# Antibody mutations at the surface of a Dyadobacter DUF695 protein

The surface this antibody Fv covers combines a loop bearing arginine and lysine with neighboring strands that expose hydrophobic and polar side chains. It belongs to a DUF695 domain-containing protein from an unclassified Dyadobacter.

Target sequence: MQSEFYPFQADDTRLYFDFLSVSPEKTIRKAVIFTPLSARKMFNLALVDVRPDGSVCDKTISNNGDFEKIMATVFQCVARFFEYYPWAQVYLQANTPARNRLYRIIISKELSQIKKYYEIYGTNDSVTEPFEVEKEYHHYIIKFKRI

Starting antibody: VH: QVQLPESGPRLVKPSETLSLTCSVSGESIITFGRYNTWIRQHPGKGLEWIGNIDYLGDTSYSPSLKTRLTISIDTSKNQFYLRLNSATAADTAVYYCARDREIVDPSGSTSIRIAVWGQGTTVTVSS VL: DIVMTQSPLSLPVTPGEPASISCRSSQSLVDSNGYIDLDWYLQKPGQSPQLLIYLASNRASGVPDRFSGSGSGTYFTLKISRVEAEDVGVYYCMQSFGELDTFGQGTKVEIK

Modelled complex:
Amino acid sequence: MQSEFYPFQADDTRLYFDFLSVSPEKTIRKAVIFTPLSARKMFNLALVDVRPDGSVCDKTISNNGDFEKIMATVFQCVARFFEYYPWAQVYLQANTPARNRLYRIIISKELSQIKKYYEIYGTNDSVTEPFEVEKEYHHYIIKFKRI
Amino acid sequence: QVQLPESGPRLVKPSETLSLTCSVSGESIITFGRYNTWIRQHPGKGLEWIGNIDYLGDTSYSPSLKTRLTISIDTSKNQFYLRLNSATAADTAVYYCARDREIVDPSGSTSIRIAVWGQGTTVTVSS
Amino acid sequence: DIVMTQSPLSLPVTPGEPASISCRSSQSLVDSNGYIDLDWYLQKPGQSPQLLIYLASNRASGVPDRFSGSGSGTYFTLKISRVEAEDVGVYYCMQSFGELDTFGQGTKVEIK
């Protein structure tokens, strides 16, 4: 099943992506940012709001009632990232419990489609395991399935 | 203190499989984000990176050895392994295992670098 | 595949004198955070390699301050301000920027 997503742009490195979340009432600029972590070959994925002055906010997600379309857009950005970095691991951690529940819900809903191209893991108490729909995790690891 | 003894047969016949074990003590082999690495050194030559396996079992291999090379992990034994199929005299070398270690600099920044090495084991491929 | 090239390959030194080793990469080793994925290792005679300098310029624990590293982009230098007899061995640069790690050819430092 193909989910609807927003048009987006990527920089030359494919470490920064931006798009506009649009409703009848407002337009919110969003960015998907991949940043190297101290663990080798690992990148943090952040979904942020971009303020008018160009600064970013990662503690809240502005709500246009379009969370599923936003997450479909994030998955498209991840696909473009892995075209350049198929060897990398992507680290995803929500800043709030509410955002973590939303990530878990979307990953669970789309799990069969995600598993076609990716391996996805969850981590609790320093134990990393394949993602299970009944479990809550502190953070998630996404890897591209390489042939 | 982390230690990485290598073990396995010292003599391998041509066409047979070269197999080595790295036993890890002092740290869990599945510590988050860590890589387990094999490196070799031919007689009188420099260091050659062979490949690695991470805490999740994902591997990367040197292109020159990729078709013959398997690196694997056993979390219950805290060991990782090297298998090199179809050995030839050109595979004669000292083989090292190595692991990542977390390093904190004076500013408090954390870096993870290859910093722990085994003592090395010599493998000879000869009739 | 990032190629690492060291110069010189052999470096005879006189104790008490400075020494300098260079390393060149076929592409930039600077990541998007500005960190430089270039490390230096020393292999003393009969020993396993040991980490000397990490991220181009940081001394590993226990490494004397006569060792210093510098450089960015594609060109890197390791310096020993006053060589001591215990500094003999083979020095390697290694990059870990991309998928694969690669070593330079090594520089053999020996006493004249």

All structures and binding effects here are computed estimates, not measurements. Numbering is sequential along each chain. Each mutant is built from and compared with the reference, the best design so far, which is initially the starting antibody.

## Heavy-chain F32L and L56M

Set against the reference, the F32L/L56M mutant is predicted to bind far more weakly. Heavy-chain F32, in CDR-H1, lies against target M42, Y91, H139 and I141, whereas leucine reaches only I141. In CDR-H2, methionine keeps target Y121 but trades T128 for I141. Losing the broad aromatic ring may matter most, though neither mutation is tested alone.

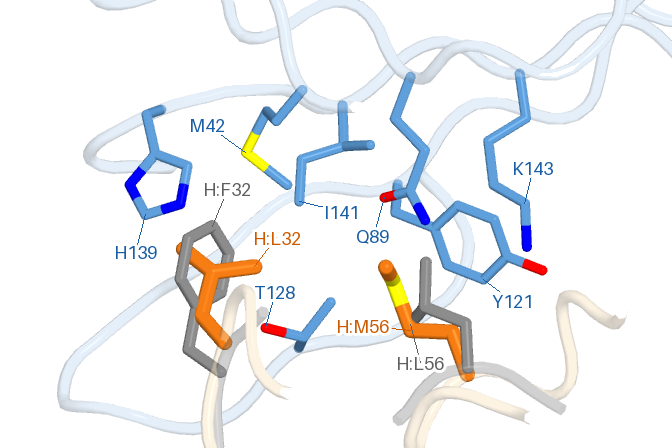
Heavy-chain F32L and L56M near target M42, Y121, H139 and I141, with old side chains gray, new ones orange and target residues blue. These views use one predicted model apiece and draw its polar contacts as dashes; the description keeps to bonds found in a majority of the models.

## Heavy-chain Y55V and I114A, light-chain G98L and E99R

If these mutations are made, binding is likely to be far poorer. No reliable placement emerges, so only the old contacts offer clues. Heavy-chain Y55 hydrogen-bonds to target Q89, which valine's side chain cannot do. Light-chain E99 forms a salt bridge with target R146, which arginine would probably repel.

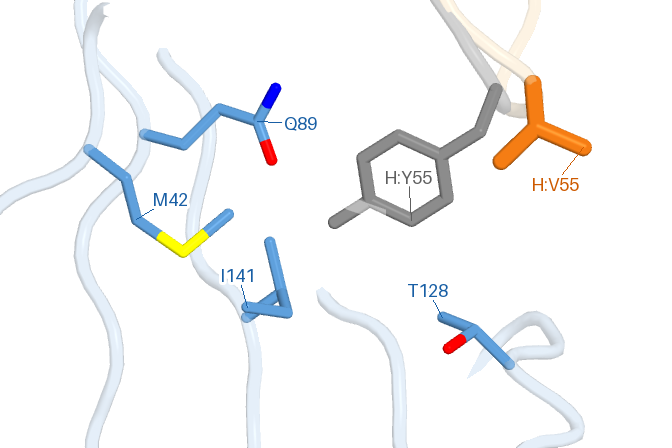
Heavy-chain Y55V, laid onto the reference pose, near target M42, Q89 and T128.

## Heavy-chain I114M, light-chain D37W

The predicted verdict on I114M/D37W is an improved binder. Light-chain D37, in CDR-L1, has no steady contact, while tryptophan spreads across target S38, A39 and R40. Heavy-chain position 114 loosens its contact with that arginine. Filling space beside the loop plausibly outweighs this loss, and both mutations enter the reference.

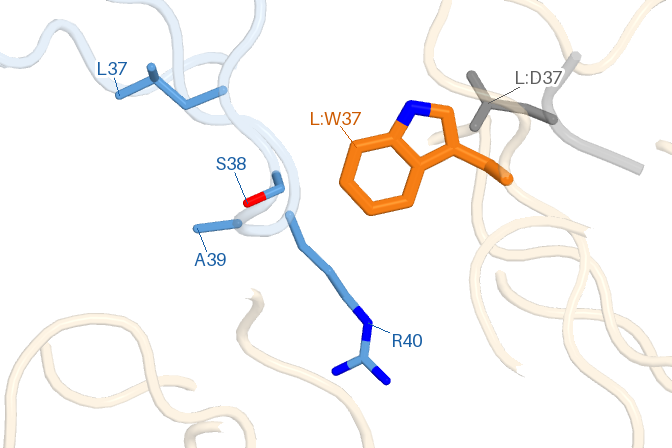
Light-chain D37W beside target S38, A39 and R40.

## Heavy-chain L56E and S60R

The L56E/S60R mutant is expected to bind far worse, and its position on the target is uncertain. Glutamate puts a charge where leucine rests against target Y121 and T128. Arginine replaces a serine that hydrogen-bonds to target K41, potentially bringing like charges together.

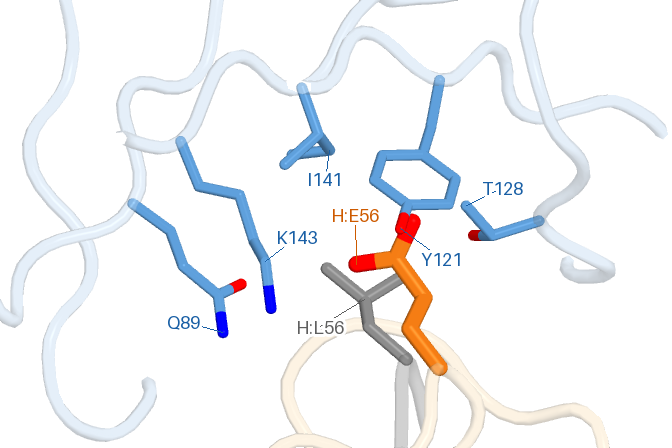
Heavy-chain L56E, laid onto the reference pose, near target Y121 and T128.

## Heavy-chain T31S and L56S

T31S with L56S is predicted to be strongly unfavorable for binding. Again, no dependable pose emerges. Heavy-chain T31 only grazes target S126, making L56S the likelier cause. Together with the methionine and glutamate mutants, this suggests that position 56 needs leucine's shape as well as its hydrophobicity.

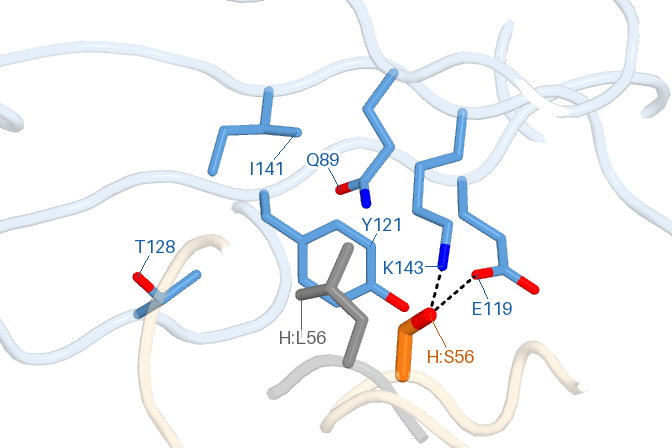
Heavy-chain L56S near target Y121 and T128.

## Heavy-chain Y35L, light-chain D31Y

Compared with the reference, Y35L/D31Y shows superior predicted binding. Light-chain D31 contacts only target P36, but tyrosine also reaches L15 and F43, a nonpolar patch that should suit a ring better than a charge. Heavy-chain position 35 still touches target R40. Both mutations are carried forward.

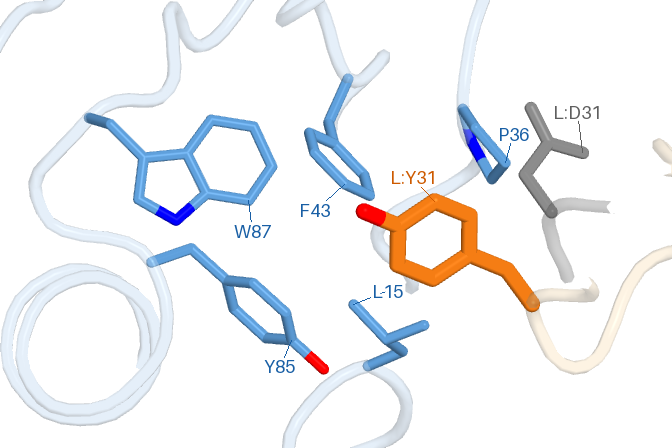
Light-chain D31Y beside target L15, P36 and F43.

## Heavy-chain L35Y and D58W

With L35Y and D58W, binding is likely to be poorer. The restored tyrosine adds contact with target K41 and a hydrogen bond to Q89. Tryptophan covers target Q89, Y121 and K143 but gives up aspartate's salt bridge to that lysine. Heavy-chain F32 also slips off target Y91 and H139, so the gains may come at the expense of existing packing.

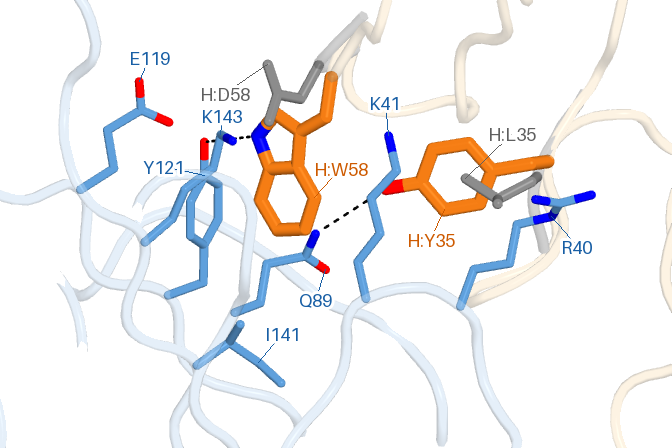
Heavy-chain D58W and L35Y near target R40, K41, Q89, Y121 and K143.

## Heavy-chain D54Y and R113I

For D54Y/R113I, the computed verdict is a roughly equivalent binder. Tyrosine preserves a hydrogen bond to target Q89 and exchanges the K143 salt bridge for packing, perhaps an even trade. Heavy-chain position 113 only brushes the target with either side chain. The reference stays unchanged.

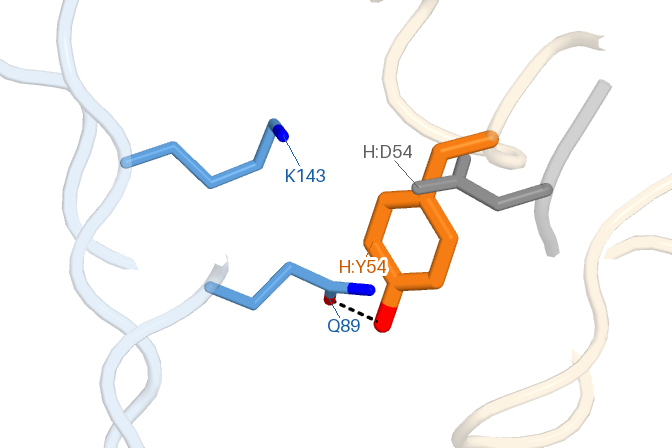
Heavy-chain D54Y beside target Q89 and K143.

## Heavy-chain M114I, light-chain Y31N, Y35D and W37P

This mutant is predicted to bind far worse. It strips aromatic rings from CDR-L1: light-chain N31 keeps target P36 but loses L15 and F43, while light-chain D35 and P37 have no steady hold on the target loop. Heavy-chain I114 makes no lasting contact either. The lost coverage probably explains the drop.

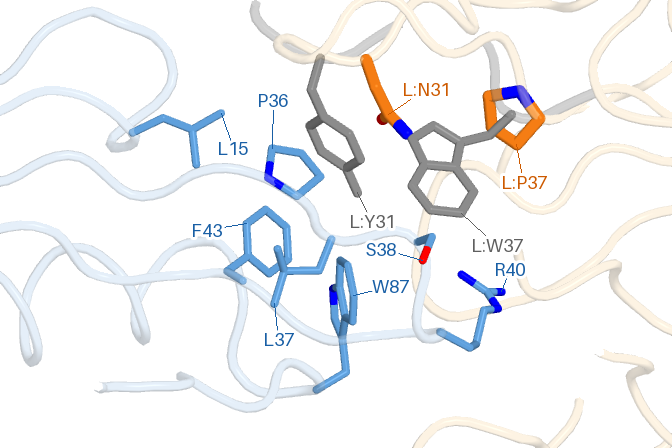
Light-chain Y31N and W37P near target L15, P36, S38, R40 and F43.

## Heavy-chain N52D and T59Y, light-chain M94W and D101Q

Together, these mutations are expected to be highly unfavorable for binding. Heavy-chain D52 gains salt bridges to target R40 and K41, heavy-chain Y59 bonds through its backbone to target R146, and light-chain W94 leans on target R40. However, light-chain D101Q removes a salt bridge to that same arginine, and heavy-chain Y55 leaves target Q89. This mixed picture does not clearly explain so large a loss.

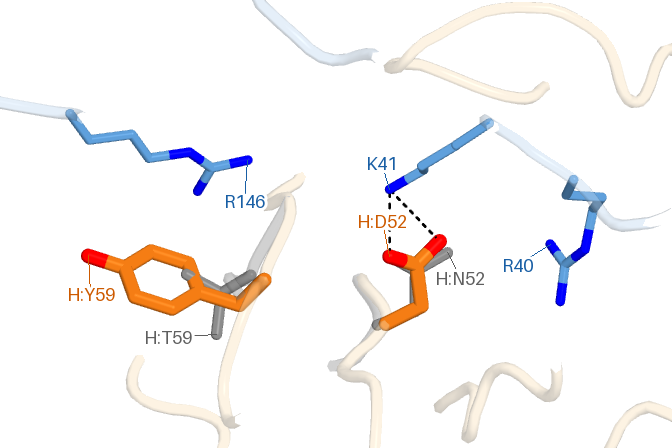
Heavy-chain N52D and T59Y near target R40, K41 and R146.

## Heavy-chain F32M, light-chain W37L

Against the reference, the modelled binding of F32M/W37L is far inferior. Methionine retains target M42 and I141 but loses Y91 and H139. Leucine gives up target S38 and only skims R40. Both replacements are hydrophobic, suggesting that hydrophobicity alone cannot substitute for the reach of these rings.

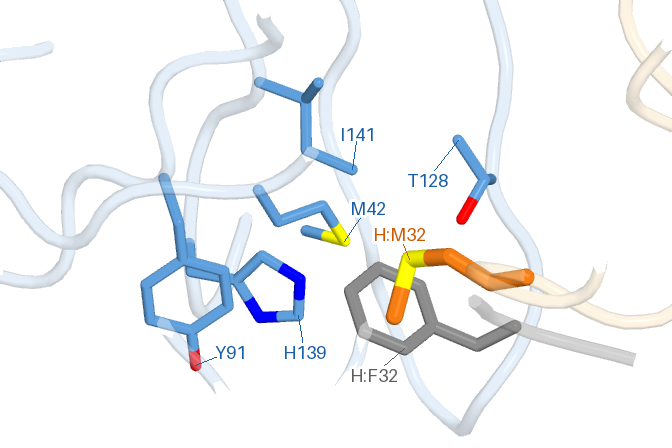
Heavy-chain F32M near target M42, Y91, H139 and I141.

## Heavy-chain L35Y, D58W and R101A, light-chain S96D

If these mutations are combined, binding is likely to be better. Light-chain D96, in CDR-L3, turns a glancing contact with target R40 into a salt bridge, and its backbone hydrogen-bonds to target K41. Heavy-chain W58 now lies along target E119, K143 and K145 and hydrogen-bonds to Y121. Heavy-chain Y35 touches target R40 and K41.

L35Y and D58W alone fared worse against this same reference, so adding R101A and S96D makes the difference. S96D has the clearer rationale. Heavy-chain position 101 makes no steady contact, although removing its positive charge could help near a basic surface. All four mutations enter the reference.

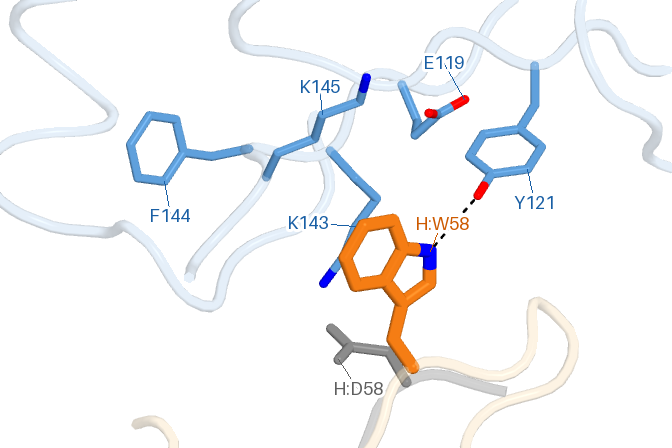
Heavy-chain D58W beside target E119, Y121, K143 and K145.

## Heavy-chain W58S, light-chain Y31N

The predicted verdict on W58S/Y31N is an impaired binder. Serine hydrogen-bonds to target K143 but loses tryptophan's wider contacts. Asparagine keeps only target P36, abandoning L15, F43 and Y85. Small polar groups apparently cannot make up for the lost surface.

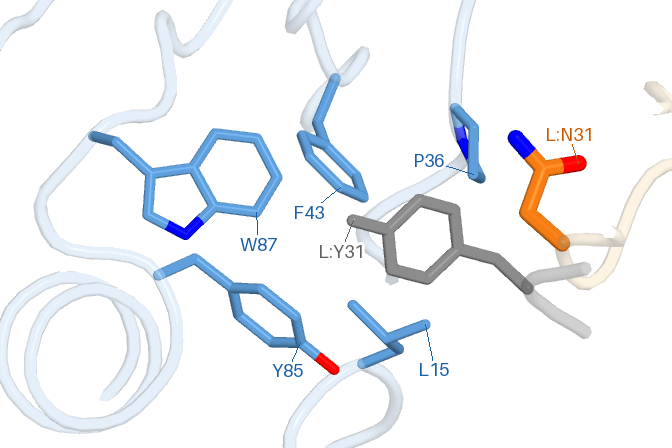
Light-chain Y31N near target L15, P36, F43 and Y85.

## Heavy-chain Y55L, light-chain Y35M

The Y55L/Y35M mutant is expected to bind worse. Methionine keeps target P36 and S38 and adds L37. Leucine, however, loses tyrosine's hydrogen bond to target Q89 and all steady contact, while heavy-chain F32 and L56 shed some packing. Y55L therefore looks the more costly mutation.

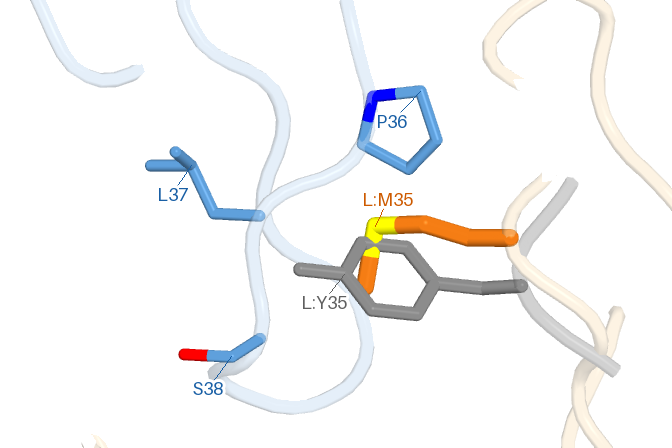
Light-chain Y35M beside target P36, L37 and S38.

## Heavy-chain F32Y, light-chain Y31F, W37R and D96Y

This combination is predicted to be strongly unfavorable for binding. Heavy-chain Y32 preserves phenylalanine's contacts, so the trouble may lie elsewhere. Light-chain F31 loses target L15 and Y85, and light-chain Y96 forfeits the salt bridge to target R40 and the backbone bond to K41. Light-chain R37 hydrogen-bonds to the target backbone but adds positive charge beside an already basic loop.

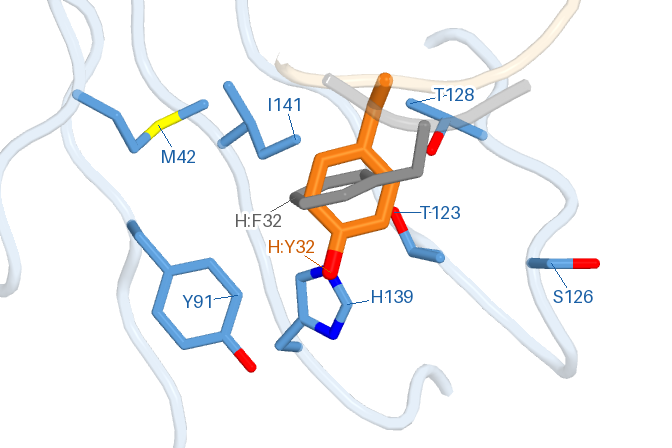
Heavy-chain F32Y near target M42, Y91, H139 and I141.

## Heavy-chain W58G, T110Y and S111N, light-chain G98I

Set beside the reference, this mutant has inferior predicted binding. Glycine leaves only a faint contact with target K143. In CDR-H3, the backbone bond to target S38 passes from position 110 to 111, while light-chain I98 adds contact with target W87. These modest gains seem insufficient to replace the tryptophan.

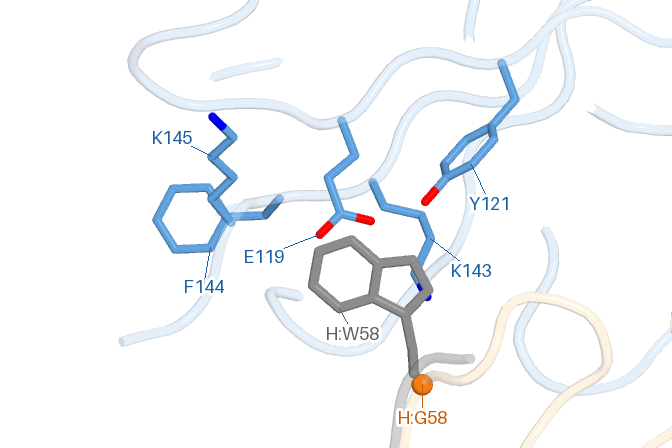
Heavy-chain W58G near target E119, Y121, K143 and K145.

## The final design

The best design is the reference formed by adding heavy-chain L35Y, D58W and R101A with light-chain S96D. Relative to the start, it carries heavy-chain D58W, R101A and I114M and light-chain D31Y, D37W and S96D. It is predicted to bind far better than the starting antibody, with a confidently modelled interface.

Final antibody: VH: QVQLPESGPRLVKPSETLSLTCSVSGESIITFGRYNTWIRQHPGKGLEWIGNIDYLGWTSYSPSLKTRLTISIDTSKNQFYLRLNSATAADTAVYYCARDAEIVDPSGSTSIRMAVWGQGTTVTVSS VL: DIVMTQSPLSLPVTPGEPASISCRSSQSLVYSNGYIWLDWYLQKPGQSPQLLIYLASNRASGVPDRFSGSGSGTYFTLKISRVEAEDVGVYYCMQDFGELDTFGQGTKVEIK

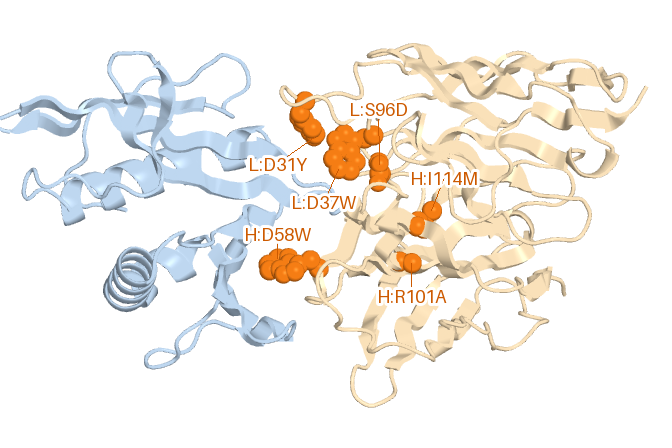
The final complex, with the target pale blue, the antibody pale orange and side chains that differ from the start as orange spheres.

## What this target wants

The predictions favor acidic side chains around target R40 and K41, supplied by heavy-chain D100 and light-chain D96 and D101, with light-chain E99 facing target R146. They also favor aromatic coverage: light-chain Y31 over target L15, P36, F43 and Y85, and light-chain W37 beside target S38.

Across the strands, they favor heavy-chain F32 against target M42, Y91, H139 and I141, heavy-chain Y55 hydrogen-bonded to target Q89, and heavy-chain L56 against target Y121 and T128. Heavy-chain W58 suits the region around target K143, but appears to depend on accompanying mutations.

The predictions argue against shrinking these rings, replacing heavy-chain L56, removing the CDR-L3 acids or adding positive charge near the basic patches. Because the mutations come in groups, each single-position preference remains an inference.